What a minibinder needs on a helix-and-strand site of a histidine phosphatase

An arginine stands on a helix of this target, its positive charge offered to any binder that brings an acid. Around it lie small alanines, a glutamine and a leucine, and beyond them a loop and an exposed strand. The target is a histidine phosphatase family protein from Dermacoccus, and the binder is a minibinder of 73 residues.

Target sequence: MSENVRRLVLLRHATAEPDGREGDESRELTAHGLDEAARAGEWLRENDLLGEAVLCSPAARTRQTWAAIQEATGHGVLITMEPAIYEADVDSLLSVVRDLDATAPEAQTAVIVGHAPGIPALAYELVAGAGDAGDLETLTRGFVPASAAVVAFEGGWGDVARGAGDLLDVRAGGL
Starting binder sequence: DDYDIDVDDDSEFEIEVFINGKLIPISPVPASVLKAMGVPKSLIKRMLYYPLMGFIEVDGERRIITQIRRIKQ

Predicted starting complex, target first:
Amino acid sequence: MSENVRRLVLLRHATAEPDGREGDESRELTAHGLDEAARAGEWLRENDLLGEAVLCSPAARTRQTWAAIQEATGHGVLITMEPAIYEADVDSLLSVVRDLDATAPEAQTAVIVGHAPGIPALAYELVAGAGDAGDLETLTRGFVPASAAVVAFEGGWGDVARGAGDLLDVRAGGL
Amino acid sequence: DDYDIDVDDDSEFEIEVFINGKLIPISPVPASVLKAMGVPKSLIKRMLYYPLMGFIEVDGERRIITQIRRIKQ
Repeated sequence: MSENVRRLVLLRHATAEPDGREGDESRELTAHGLDEAARAGEWLRENDLLGEAVLCSPAARTRQTWAAIQEATGHGVLITMEPAIYEADVDSLLSVVRDLDATAPEAQTAVIVGHAPGIPALAYELVAGAGDAGDLETLTRGFVPASAAVVAFEGGWGDVARGAGDLLDVRAGGL
Repeated sequence: DDYDIDVDDDSEFEIEVFINGKLIPISPVPASVLKAMGVPKSLIKRMLYYPLMGFIEVDGERRIITQIRRIKQ
């Protein structure tokens, strides 16, 4: 049994243009989305949630979201582009998180930059729908672009499973 | 087979750089130029093996590389 508590930050990309020149993966952030991402980054920094491991969907909008966060915060970790995150369902996202046990076993905080509905759905399932009522409301009904959910776990990344987490916070994106 | 990627000074790449909120492709960029920007061959090999975002320095300013790929041999 691990004595460590780990934090998983589940971040939805910021507001993107409705179309991309080369299909869905090429959709870029709006000017407003860039501002949203920077503000999300400042919130993550203020709460010591920028993390030691960052996994990002390869979509343009997720790459831009984290690039804007890095610009705003100066957070200098290299991040992994993980194709499995792109519009992933819950099972795929869970597998990505569990694989951190092999790739970043010492990370105390990890960030996943991905998409709805998978990101908020994973957060909800990890905590089995339990948590602060306001946070759950935001998670299920107001998880707009640039929103983040923070889930805590005891043990290693390989122990992450449905119902094993505690919902620490949910930050609504937007203005 | 991990990091078994051959990169010479003349190896050429396309990089994508985050500039003023936009993803700007720059091609071709030789490995020697990437080294001068703060990306040594070892990091290039890592970035090709693991798609990673990294940093370069251009005229004293830090810029973010959001993608890198090899252009032919």

That arginine is the target's Arg63, and the binder's Glu16 forms a salt bridge with it. The binder's Phe18 and Leu23 cover the helix, while Pro51 and Met53 pair with the target's strand at Met81 and Ile79. Structures and outcomes here all come from computation; nobody has measured binding.

Each design below is compared with the parent sequence, meaning the best design so far.

How would you rate Glu16Met with Thr66Arg as a modification to the binder's binding? Glu16 holds the salt bridge to the target's Arg63, and Thr66 lightly touches Arg63, Ala67 and Met81.

Result: Harmful, most likely, and by a large margin. The model finds no confident placement for this design, so there are no new contacts to read. Methionine cannot replace the acid's charge, and the added arginine brings a positive charge near the target's own, which may explain the drop. The parent sequence stays.

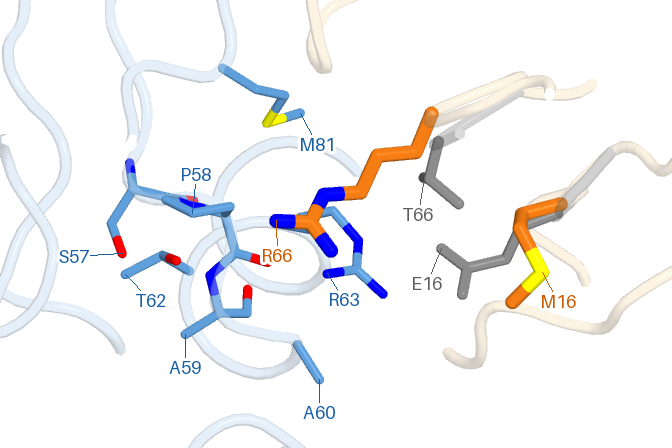
Glu16Met and Thr66Arg near the target's Arg63, Ala59 and Met81, with the old side chains gray, the new ones orange and the target's residues blue. Dashes in these pictures mark polar contacts in a single prediction; only those that persist from model to model count as bonds in the text.

Are Tyr50Asn and Pro51Arg, taken together, favourable or unfavourable for binding? Tyr50 has no steady contact with the target. Pro51 packs against Met81 and shares a backbone-to-backbone hydrogen bond with it.

Result: Favourable, the prediction says. Arg51 keeps both contacts with Met81, Asn50 grazes Thr80 and Met81, and Ile64 now reaches Gln70. These gains are modest and don't fully explain the improvement. This design becomes the parent sequence.

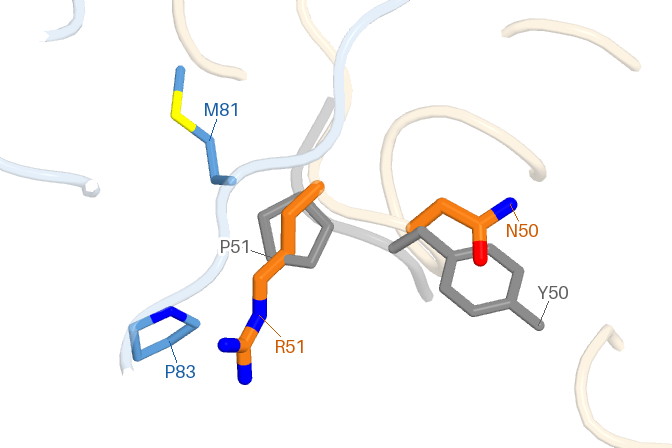
Pro51Arg and Tyr50Asn beside the target's Met81 and Pro83.

What consequence do Arg46Lys and Phe55Pro have for binding? Arg46 only brushes the target's Leu78, while Phe55 packs on Gly76.

Result: Binding is predicted to become much stronger. Pro55 still packs on Gly76, Met53 now also covers the target's Arg63, and the side chain of the binder's Arg62 hydrogen-bonds to the backbone of Gly74. Lys46 loses its light contact. Proline's rigid backbone may help hold this strand in place, though the two mutations aren't separated. The pair is carried forward.

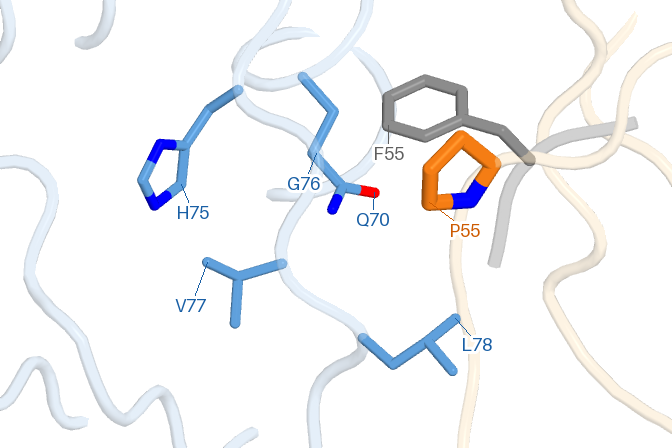
Phe55Pro beside the target's Gly76, Gln70 and Leu78.

How do Gly21Tyr and Pro55His rate as a joint modification? Gly21 makes a backbone hydrogen bond to Gln64, and Pro55 packs on Gly76.

Result: Harmful, most likely, and severely so. No confident placement emerges. A bulky side chain where glycine had none could disturb the close approach to the helix, but the histidine may contribute too. The parent sequence is unchanged.

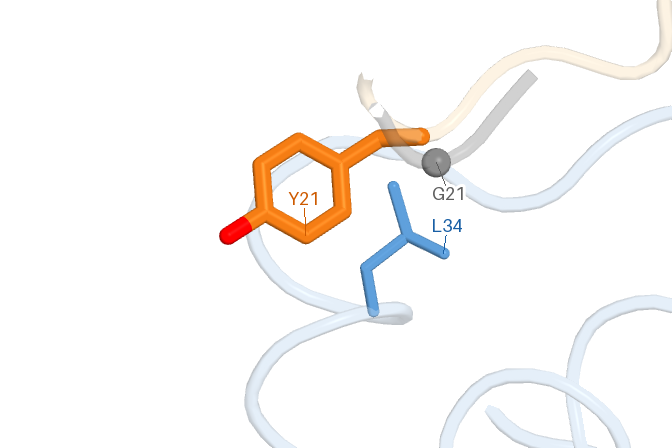
Gly21Tyr beside the target's Leu34.

Is the pair Leu52Val and Ile64Val favourable or unfavourable? Leu52 packs on Leu78, and Ile64 packs on Ala67, Gln70 and Glu71.

Result: Unfavourable, by a wide predicted margin. Val52 moves to Ile79 and Val64 loses Glu71. Leu43 and Lys46 gain packing on Leu78, but Arg51 loses Pro83 and Arg62 loses its hydrogen bond to Gly74. Both valines are smaller than the residues they replace, which probably leaves the surface less well covered. The parent sequence stays.

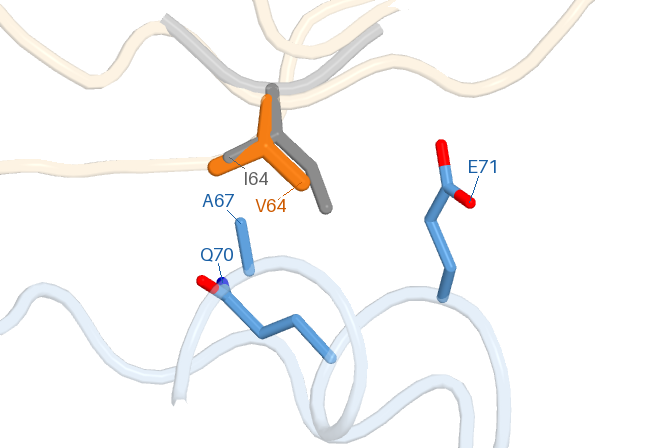
Ile64Val beside the target's Ala67, Gln70 and Glu71.

What do Leu43Ile and Pro55Ala do to binding? Leu43 lightly touches Leu78, and Pro55 packs on Gly76.

Result: Binding is expected to become much weaker. Neither new residue keeps a steady contact; Met53 lets go of the target's Arg63, and Arg62 loses Gly74. Alanine is small and lacks proline's rigidity, a plausible cause, though Leu43Ile is also present. The design is set aside.

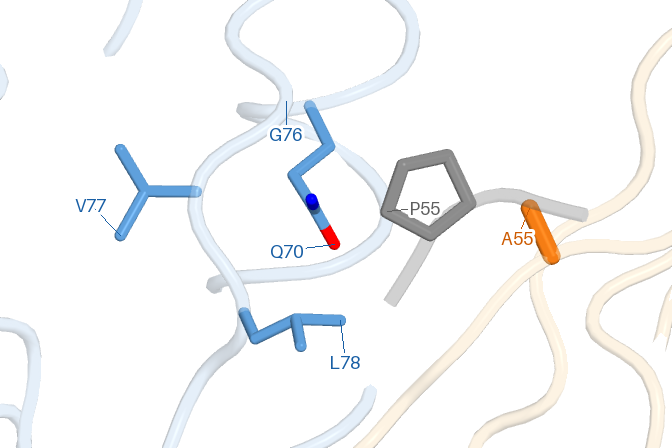
Pro55Ala beside the target's Gly76, Gln70 and Leu78.

Rate Tyr49Phe with Arg51Gln. Tyr49 has no steady contact with the target. Arg51 packs on Met81 and Pro83 and keeps the backbone pairing with Met81.

Result: Harmful, most likely, though the predicted loss is less severe than the one before. Gln51 retains Met81 but drops Pro83, and Phe49 still touches nothing steadily. Glutamine is shorter than arginine and uncharged, which may be the reason. The parent sequence holds.

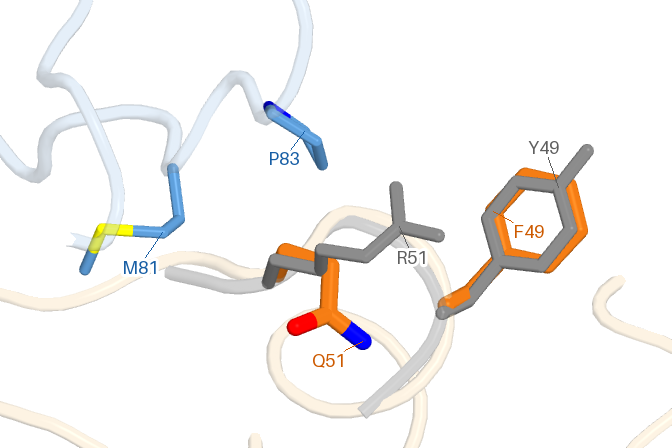
Arg51Gln and Tyr49Phe near the target's Met81 and Pro83.

Do Pro55Thr and Ile64Arg favour binding or work against it? Pro55 packs on Gly76; Ile64 covers Ala67, Gln70 and Glu71.

Result: Unfavourable, with a large predicted drop. Thr55 has no steady contact, Arg64 keeps only Gln70, and Met53 loses both the target's Arg63 and Ala67. A charged side chain is probably a poor match for the greasy patch at Ala67, but the threonine may share the blame. The parent sequence remains.

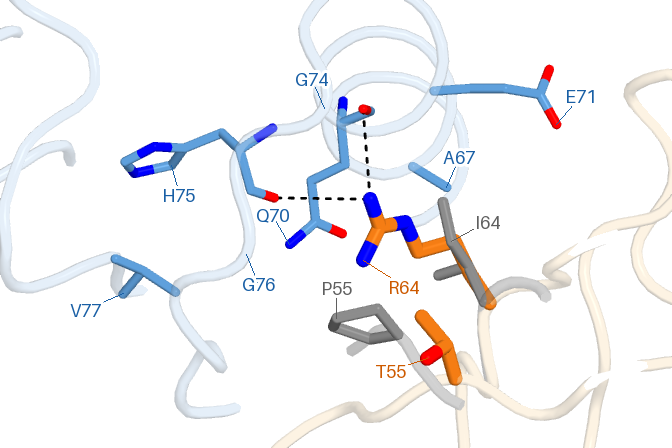
Ile64Arg and Pro55Thr near the target's Ala67, Gln70 and Gly76.

What consequence do Gly21Thr and Gly54Ser have? Gly21 supplies the backbone hydrogen bond to Gln64, and Gly54 grazes Gln70 and Leu78.

Result: Binding is predicted to become much weaker, again without a confident placement. Both mutations add a side chain where there was none, so crowding is a fair guess, but neither can be singled out. Nothing is carried forward.

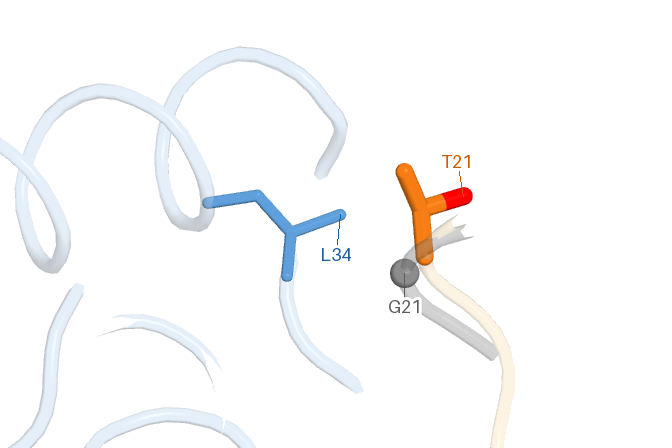
Gly21Thr beside the target's Leu34.

How would you rate Met53Gly with Pro55Tyr? Met53 packs on the target's Arg63, Ala67, Ile79 and Met81 and pairs with Ile79 through the backbone. Pro55 packs on Gly76.

Result: Harmful, most likely, and strongly so. Tyr55 gains hydrogen bonds to Gln70 and the backbone of His75, plus packing on Leu78, yet Gly53 keeps only its backbone pairing. Losing methionine's whole side chain probably outweighs the gains. The parent sequence stays.

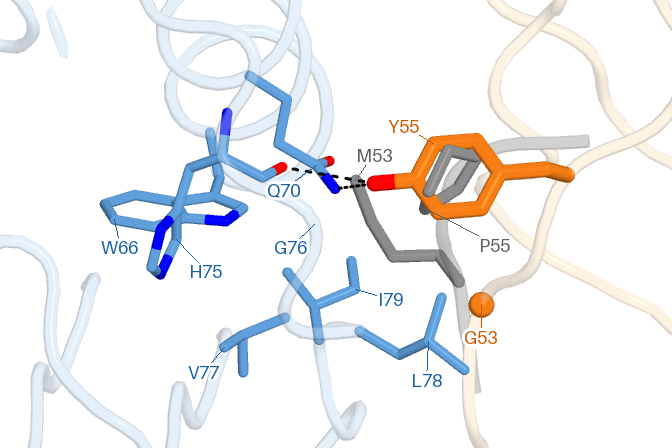
Met53Gly and Pro55Tyr near the target's Gln70, His75, Leu78 and Ile79.

Is Arg63Lys, in the binder, favourable or unfavourable on its own? The binder's Arg63 has no steady contact with the target.

Result: Favourable, according to the prediction. Lys63 makes no steady contact either, and Arg62 even loses its hydrogen bond to Gly74, so the contacts don't explain the gain. The positive charge is kept. This design becomes the parent sequence.

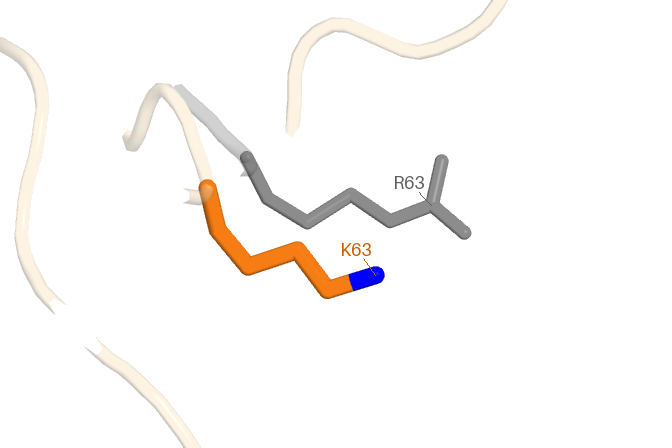
The binder's Arg63Lys, with no target residue close enough to be drawn.

What does Gly54Asn alone do to binding? Gly54 lightly touches Gln70 and Leu78.

Result: Binding is expected to become much weaker. Asn54 packs on Leu78, but Phe18 loses Glu71, and Arg51 loses its salt bridge with Glu82 and its side-chain hydrogen bond to the backbone of Met81. A polar side chain against a greasy leucine is a likely mismatch. The parent sequence is kept.

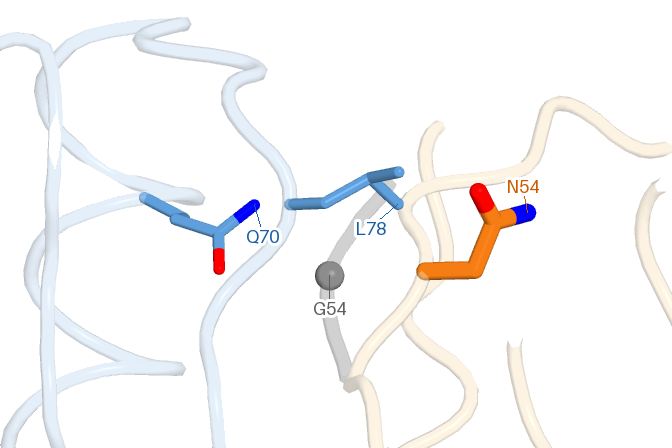
Gly54Asn beside the target's Gln70 and Leu78.

Rate Leu43Val with Arg51Lys. Leu43 brushes Leu78. Arg51 packs on Met81 and Pro83, bridges to Glu82, and hydrogen-bonds to Met81 through both backbone and side chain.

Result: Harmful, most likely, by a large margin. Lys51 keeps only the backbone pairing, and Val43 has no steady contact. Lysine carries the same charge, so charge alone seems not to be enough here, though Leu43Val clouds the reading. The parent sequence stands.

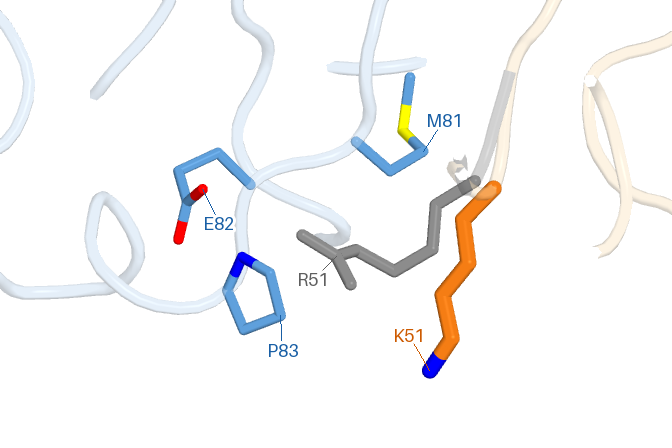
Arg51Lys near the target's Met81, Glu82 and Pro83.

Is Leu23Ala favourable or unfavourable? Leu23 packs on Ala60 and Gln64.

Result: Unfavourable, and the predicted loss is large. Ala23 barely reaches Gln64. The backbones of Asn20 and Gly21 now hydrogen-bond to Glu71, while Gly21 gives up Gln64. With only one mutation, the lost greasy bulk is the likeliest cause. The design is not adopted.

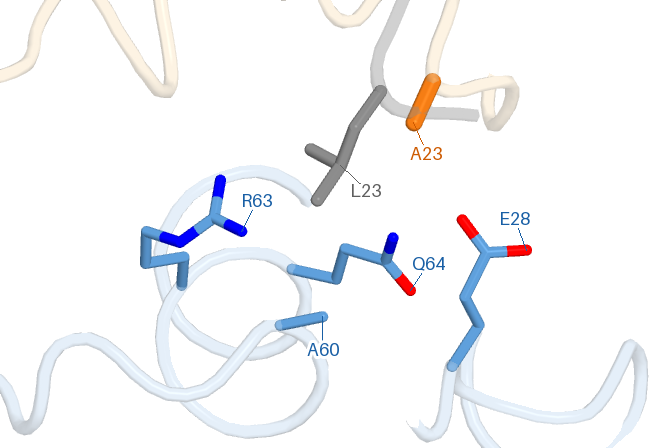
Leu23Ala near the target's Ala60, Gln64 and Arg63.

What consequence do Met53Lys and Ile56Tyr have? Met53 packs on the target's Arg63, Ile79 and Met81 and pairs with Ile79; Ile56 grazes Leu78.

Result: Binding is predicted to become much weaker. Lys53 only skims Leu78 and Ile79, and Tyr56 has no steady contact. Gln67 gains Arg63, but Arg51 and Arg62 lose hydrogen bonds to the backbones of Met81 and His75. Lysine's charge probably suits neither the greasy strand nor the nearby arginine. The parent sequence stays.

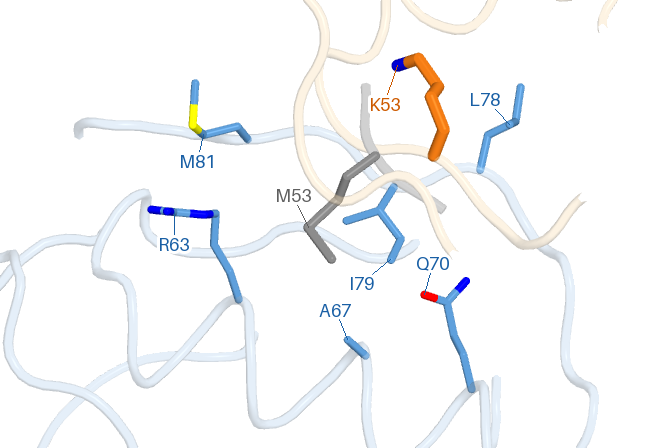
Met53Lys near the target's Arg63, Leu78, Ile79 and Met81.

The best design overall is therefore the one carrying Arg46Lys, Tyr50Asn, Pro51Arg, Phe55Pro and Arg63Lys, predicted to bind far better than the start.

Final binder sequence: DDYDIDVDDDSEFEIEVFINGKLIPISPVPASVLKAMGVPKSLIKKMLYNRLMGPIEVDGERKIITQIRRIKQ

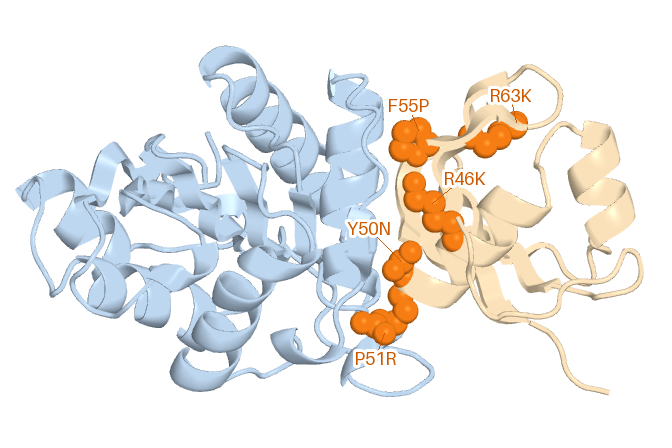
The whole final complex, with the target pale blue, the binder pale orange and the side chains that differ from the start shown as orange spheres.

What does this target want from a binder? On the helix, the predictions favour greasy side chains at 18 and 23, and Leu23 has the clearest support because it was tested alone. An acid at 16 answers the target's Arg63, though its loss was tested only alongside another mutation. Glycine looks best at 21, where tyrosine and threonine both came with poor predictions, each in a pair.

Along the strand, position 53 favours a long, uncharged side chain such as methionine, and 51 favours arginine over proline, glutamine or lysine. Position 55 favours proline over every alternative tried, and 64 favours isoleucine; partner mutations leave some doubt at all four. Glycine at 54 is better supported, since asparagine fails there alone. The predictions advise against trimming greasy contacts, putting charge at 53 or 64, and adding side chains to the glycines.